Mutational analysis of a minibinder against a YceI family protein

The target was a YceI family protein from Pelagicoccus.

Target sequence: MKMIKKCVPISFLALASAFNAFAAPIKIDYQNSEFVVDVGATMHSFEVVLNDYKADLALGEGGALEKAEFSFACTDLESDNAKRDKKMLRWLETESYPQISFSLKEVKDGPEGAVGVGDLTMHGMTRTVEVPFTIEKDGSKVVLKGSSVVDHRNYDLEVITMLLMKVYPELEISFTLVGTTDA

Starting binder sequence: NSISEDKEQFDEIIEKVFDVVFDNEDNPDIDELKERIETLEELQKRLEELLEYVEKNPDGDGDEELIKKIKKLLKLLEKQIKKLEKMIAASQ

Structure prediction before any mutation:
Amino acid sequence: MKMIKKCVPISFLALASAFNAFAAPIKIDYQNSEFVVDVGATMHSFEVVLNDYKADLALGEGGALEKAEFSFACTDLESDNAKRDKKMLRWLETESYPQISFSLKEVKDGPEGAVGVGDLTMHGMTRTVEVPFTIEKDGSKVVLKGSSVVDHRNYDLEVITMLLMKVYPELEISFTLVGTTDA
Amino acid sequence: NSISEDKEQFDEIIEKVFDVVFDNEDNPDIDELKERIETLEELQKRLEELLEYVEKNPDGDGDEELIKKIKKLLKLLEKQIKKLEKMIAASQ
Repeated sequence: MKMIKKCVPISFLALASAFNAFAAPIKIDYQNSEFVVDVGATMHSFEVVLNDYKADLALGEGGALEKAEFSFACTDLESDNAKRDKKMLRWLETESYPQISFSLKEVKDGPEGAVGVGDLTMHGMTRTVEVPFTIEKDGSKVVLKGSSVVDHRNYDLEVITMLLMKVYPELEISFTLVGTTDA
Repeated sequence: NSISEDKEQFDEIIEKVFDVVFDNEDNPDIDELKERIETLEELQKRLEELLEYVEKNPDGDGDEELIKKIKKLLKLLEKQIKKLEKMIAASQ
């Protein structure tokens, strides 16, 4: 029988499982979904909104989040201020690092519910981040909400400072992703 | 004005201050430095007018926090204008 059961390359079985056996893909309703970064600054704050992205989400058995892959071009970030957007893209060095991506590695239980653990790639650097989230399902409708704080200094991005004014490095990310399953 | 309208005016002003202070140009000439000073002086006047309005029409604890922010931003603008004036003087 089988040492094969233990000797089968895990990648072969994982690929088969990831595509079809258990996953229920979520068809994202981009019009009713949002992804926002709240940025603090000296006596001021502003929002950066993500207007276009690739999202590949799937639920496993029991409705647990099994797959979450995100990617977007830095040029799809907008703050409703064209001068600020130009400075942000220059600061991100988008000519060298045009894309930001996230790949879910696992979901664990946290003190206040589910926590996604995954790799965020930004500015050519990859760091593991934790994202508390909730899933609500009503028939085929799925609503995924989550938030996290990302310190951009972990990605070798300087704090933007001039005299007594600065933009704070703790980026407060939040999202509401609405979609359907079993379409 | 409601407190939310006064706070919105403050936010508009400080956003423009950030735009001037964090300008991307590495080597501004004297004419550009003078233009930045003029813009900051206009924003300073708008802040002084907003401060006067808020102090005359207090509407609870939110007004005290806004007044402190306005006064702090006025001090920052004064320092930034002085820095730009020194840069012009150094350019000769």

All structures, and all gains, losses and neutral effects reported here, were computed rather than measured.

The first design carried Glu15Tyr/Phe22Met in binder helix 1. Glu15 had hydrogen-bonded to target Asn81 and formed a salt bridge with target Arg84, while Phe22 lay against target Lys87, Ile160, Thr161, Met162 and Met165. The pair was predicted to bind far more weakly than the starting sequence. No reliable complex emerged. Losing the acidic partner of Arg84 was a plausible cause, although the mutations were not separated.

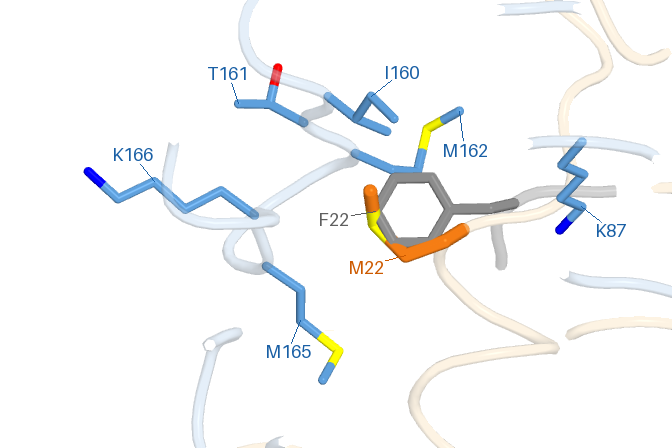
Phe22Met near target Lys87, Met162 and Met165, with the old side chain in gray, the new one in orange and target residues in blue. These views use one predicted model apiece and draw its polar contacts as dashes; the description keeps to bonds found in a majority of the models.

Asn24Gln lengthened a binder loop residue that only grazed target Lys87 and Arg90. Predicted affinity stayed about the same. Gln24 merely brushed Lys87, so exchanging these peripheral amides probably mattered little.

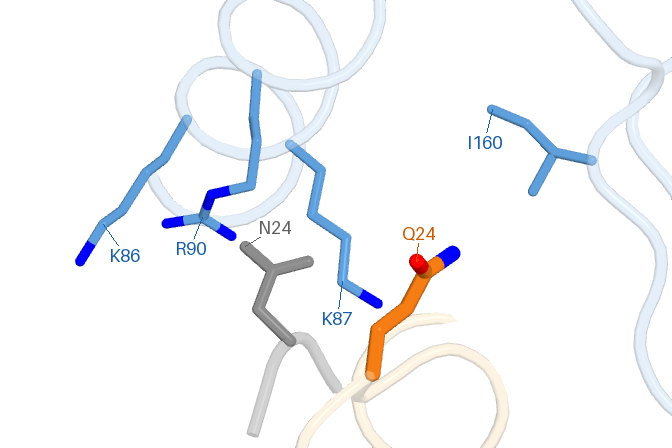
Asn24Gln near target Lys87 and Arg90.

Asp26Trp altered another binder loop residue, one with no persistent target contact. With this mutation, the complex was expected to be far less stable. No dependable binding mode was found, which the contacts did not explain, though a bulky indole may have disturbed the loop.

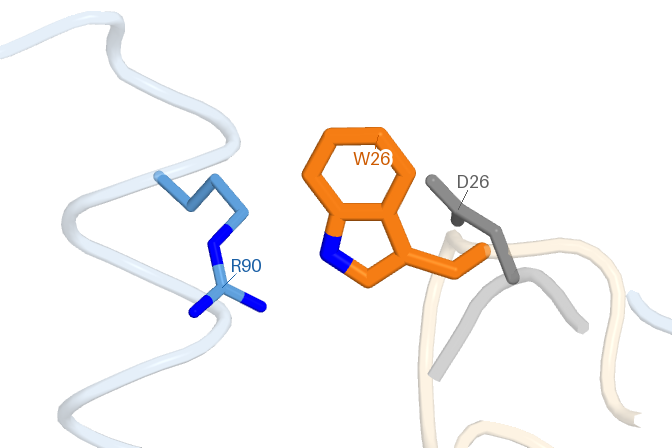
Asp26Trp near target Arg90.

Phe22Trp enlarged the binder ring lying between target Lys87 and the loop bearing Met162 and Met165. In modelled binding, the variant was superior to the starting sequence, and it became the parent sequence. Trp22 packed against target Arg84, Lys87, Met162 and Val167. Binder Glu15 gained a hydrogen bond to target His44, while binder Val21 gained packing against target Leu163 and binder Gln80 a hydrogen bond to its backbone. The benefit may therefore have come from a reseating of the binder rather than from ring size itself.

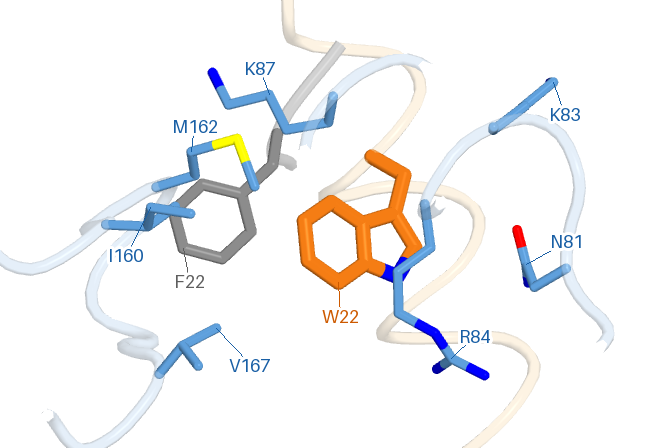
Phe22Trp among target Arg84, Lys87, Met162 and Val167.

Phe18Glu placed a charge in binder helix 1, where the ring had rested on target Ala41, Thr42, His44 and Met165. Predicted affinity fell sharply, and the binder could not be placed with confidence. A carboxylate was presumably costly to bury and could not replace the ring's broad nonpolar surface.

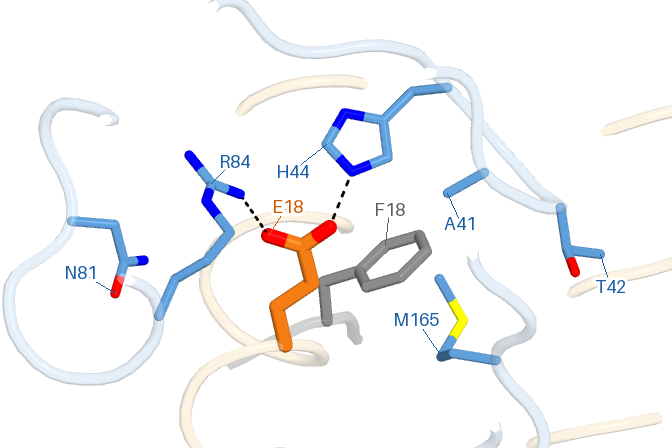
Phe18Glu beside target Ala41, Thr42, His44 and Met165.

Gln80Ala truncated the residue in binder helix 3 that packed on target Leu163 and hydrogen-bonded to its backbone. The computed complex was about as stable as before. Ala80 barely reached target Leu163 and Leu164, and binder Phe18 lost touch with target Thr42. The hydrogen bond thus appeared dispensable, perhaps because water could replace it.

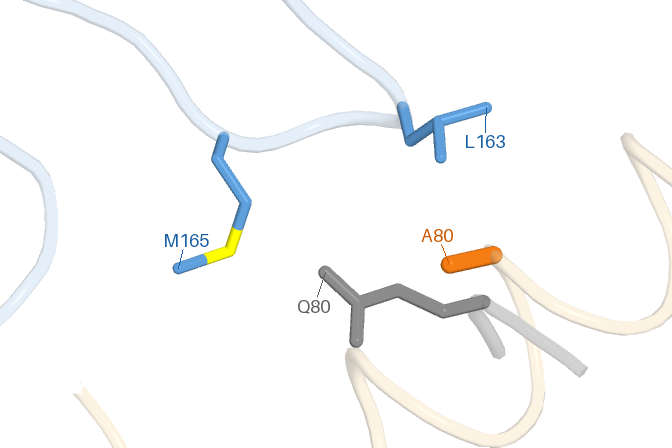
Gln80Ala near target Leu163 and Met165.

Phe18Leu/Gln80Leu replaced both the binder ring spanning target Ala41, Thr42, His44 and Met165 and the binder amide bonded to target Leu163. For predicted binding, this design was inferior to the parent sequence. Leu80 packed on target Leu163 and Leu164, and binder Trp22 reached target Phe46, but Leu18 retained only His44. Binder Glu15 also lost its bond to His44, and binder Val17 its contact with Met165. Since position 80 had tolerated alanine, the reduced coverage at position 18 was the likelier cause.

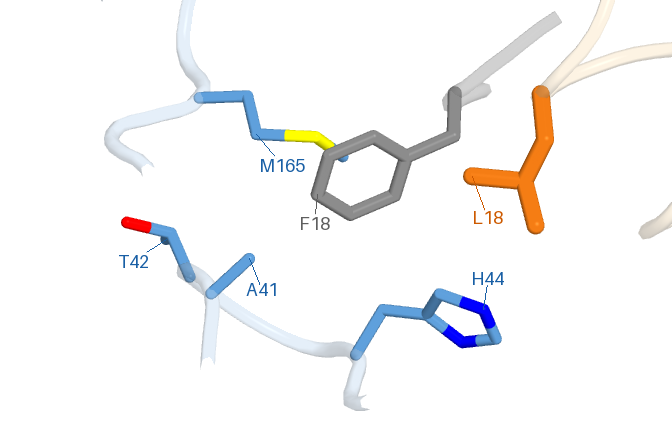
Phe18Leu beside target Ala41, Thr42, His44 and Met165.

Lys72Glu reversed the charge of a residue in binder helix 3 that lay against target Met43. Predicted affinity rose, and the mutation was carried forward alongside Trp22. Glu72 still packed on Met43, so the contacts did not account for the gain. A more negative binder may have better suited a site containing target Lys83, Arg84 and Lys87.

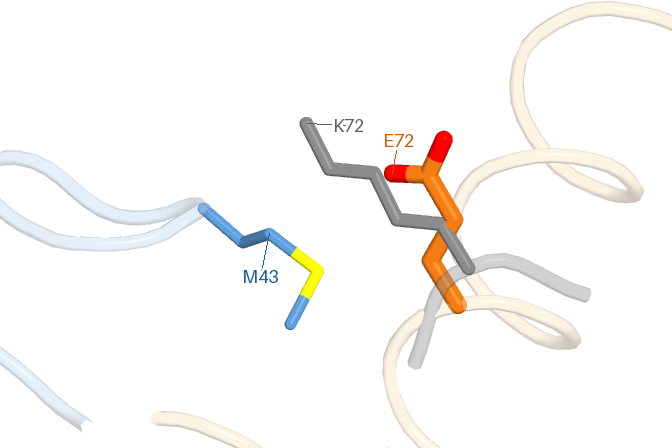
Lys72Glu beside target Met43.

Trp22Met substituted a flexible chain for the binder indole, which now lay on target Lys83, Arg84, Lys87 and Val167. The resulting complex was predicted to be less stable. Met22 packed instead on target Met162 and Met165, with a backbone hydrogen bond to Lys87. Binder Glu15 and Gln80 lost their bonds to target His44 and Leu163, and binder Asp23 lost a salt bridge with target Lys83. Methionine seemed to undo the seating that had accompanied tryptophan.

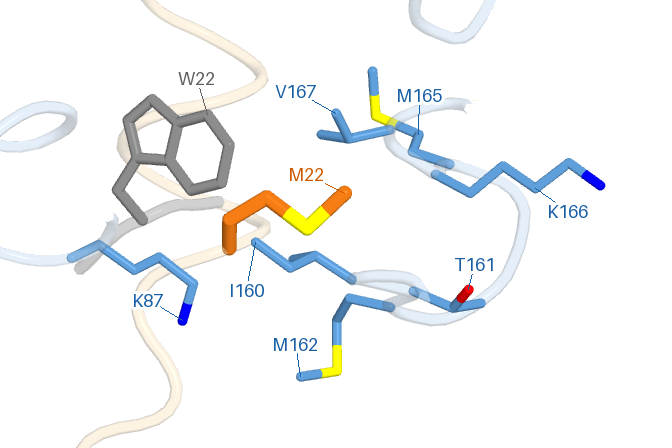
Trp22Met near target Lys87, Met162, Met165 and Val167.

Leu73Glu/Lys79Tyr changed two residues of binder helix 3, which had packed on target Met43 and Leu164, respectively. The design was computed to bind far more poorly than the parent sequence and yielded no credible complex. A charge replacing leucine could have disrupted packing against Met43 or within the binder, but an effect of the tyrosine could not be excluded.

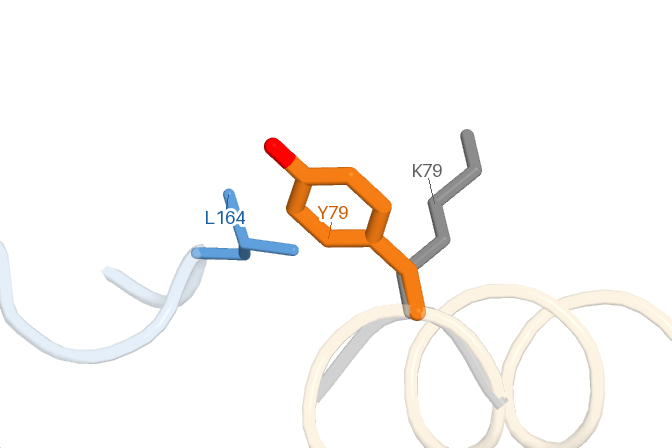
Lys79Tyr beside target Leu164, with the variant laid onto the parent's pose.

Lys79Ala shortened the same binder lysine that lay against target Leu164. Predicted affinity was essentially unchanged. Ala79 hardly touched Leu164, suggesting that the lysine's packing had contributed little.

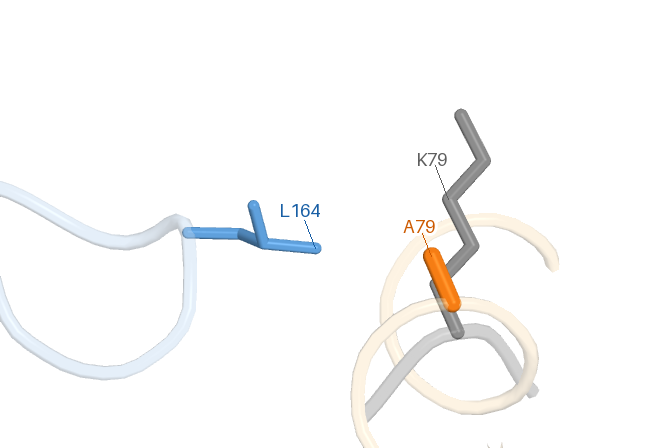
Lys79Ala beside target Leu164.

Glu15Asp/Glu25Gln shortened the binder acid that engaged target His44, Asn81 and Arg84, and neutralized a loop residue with no lasting target contact. With both mutations, the modelled complex was less stable. Asp15 kept His44 and Arg84 but lost Asn81, and Gln25 remained unengaged. Despite new contacts from binder Phe18 and Asp19, binder Val21, Trp22 and Asp23 lost their respective contacts with target Met165, Val167 and Lys83. Either the shorter reach or the lost charge could have been responsible.

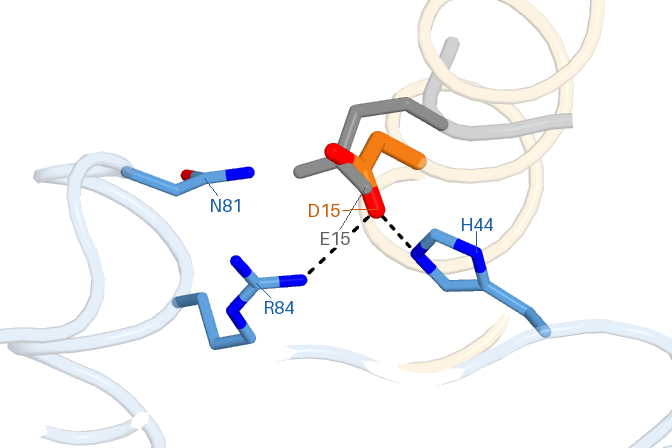
Glu15Asp beside target His44, Asn81 and Arg84.

Glu25Lys reversed the charge of that same unengaged binder loop residue. The variant was expected to be a weaker binder than the parent sequence. Lys25 made no steady contact either. Binder Asp19 gained a backbone hydrogen bond to target Lys87, but both it and binder Asp23 lost their interactions with target Lys83, and binder Trp22 left target Val167. The recurring loss of the Asp23 salt bridge suggested that negative charge at position 25 helped from a distance.

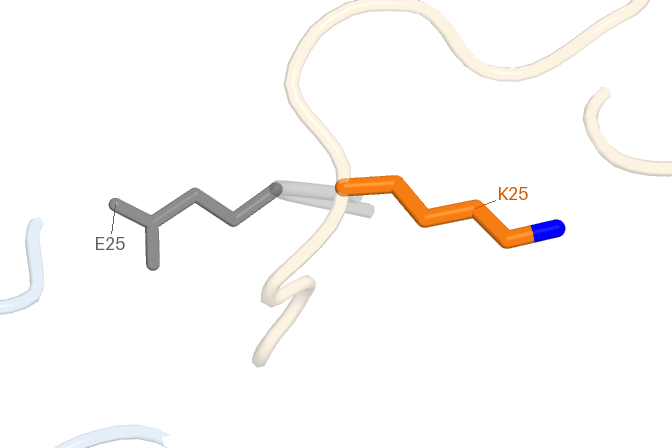
Glu25Lys, with the parent laid onto the new pose and no target residue close enough to be drawn.

Val21Ala trimmed a residue of binder helix 1 that touched target Met162, Leu163 and Met165. Predicted affinity increased, and Ala21 joined Trp22 and Glu72 in the parent sequence. Alanine kept only Met162 and Leu163, while binder Ile14, Asp19 and Lys79 lost their respective packing on target Met43, Lys83 and Leu164. These losses did not explain the gain, but alanine may have relieved crowding or stabilized the helix.

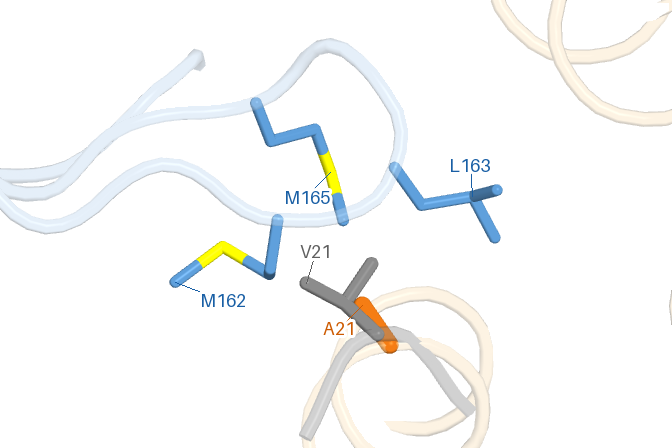
Val21Ala beside target Met162, Leu163 and Met165.

Trp22Tyr/Asn24Leu altered the binder ring contacting target Lys83, Arg84, Lys87, Met162 and Val167, together with a loop residue that only skimmed target Arg90. The complex was predicted to be more stable, and both mutations entered the parent sequence. Tyr22 kept the ring's partners except Val167, Leu24 packed on target Leu163, and binder Asp19 regained target Lys83. The new leucine pairing plausibly extended the hydrophobic interface, although neither mutation was tested alone.

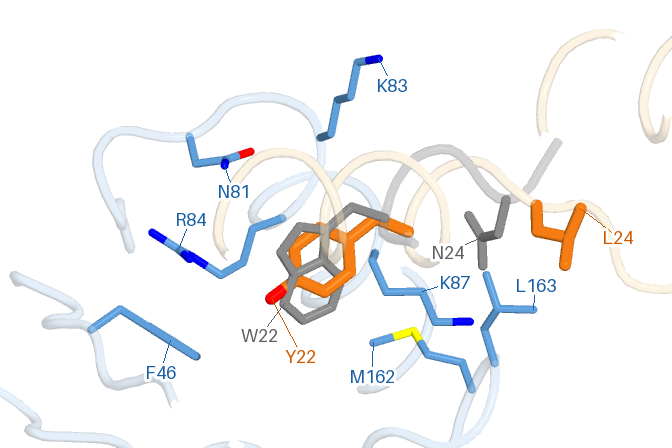
Trp22Tyr/Asn24Leu near target Lys83, Arg84, Lys87, Met162 and Leu163.

Tyr22Gly removed the binder side chain lying on target Lys83, Arg84, Lys87 and Met162. In computed binding, the variant was on par with the parent sequence, which was retained. Gly22 made only a backbone hydrogen bond to Lys87, and binder Phe10 lost target Met43. A ring was apparently not essential in this background, possibly because Ala21 and Leu24 held the target loop sufficiently.

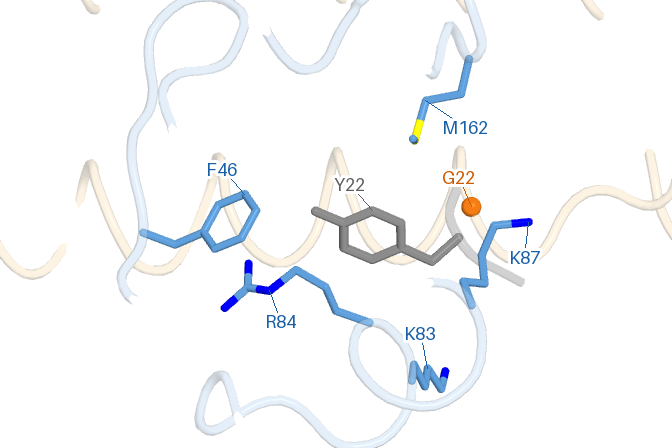
Tyr22Gly near target Lys83, Arg84, Lys87 and Met162.

The best design overall therefore carried Val21Ala/Phe22Tyr/Asn24Leu/Lys72Glu. It had a confidently modelled interface and was predicted to bind far better than the starting sequence.

Final binder sequence: NSISEDKEQFDEIIEKVFDVAYDLEDNPDIDELKERIETLEELQKRLEELLEYVEKNPDGDGDEELIKKIKELLKLLEKQIKKLEKMIAASQ

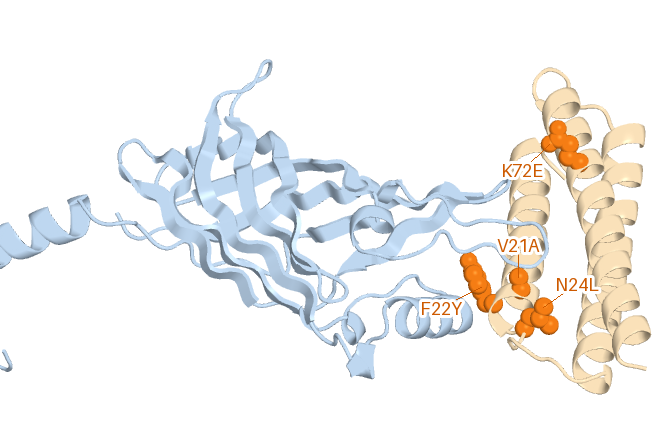
The final complex, with the target in pale blue, the binder in pale orange and side chains that differ from the start as orange spheres.

Taken together, the predictions favored nonpolar coverage of two target segments, Ala41 to His44 and Met162 to Met165. Binder Phe18 bridged them and appeared to need its aromatic ring. Binder Phe10, Ile14 and Leu73 covered target Met43, while binder Val17, Leu76 and Leu24 met the methionine-rich loop, where a small residue was preferred at binder position 21. Position 22 depended on context: tryptophan outperformed phenylalanine and methionine, yet glycine roughly matched tyrosine once Ala21 and Leu24 were present. Positions 79 and 80 each tolerated alanine.

The polar part of the site favored an acidic binder. Binder Glu15 reached target His44, Asn81 and Arg84, binder Asp19 and Asp23 engaged target Asn81 and Lys83, and glutamate was preferred to lysine at binder positions 25 and 72. The predictions argued against a charge at position 18, tryptophan at position 26 and, less certainly because they were tested only in pairs, replacement of Glu15 or Leu73.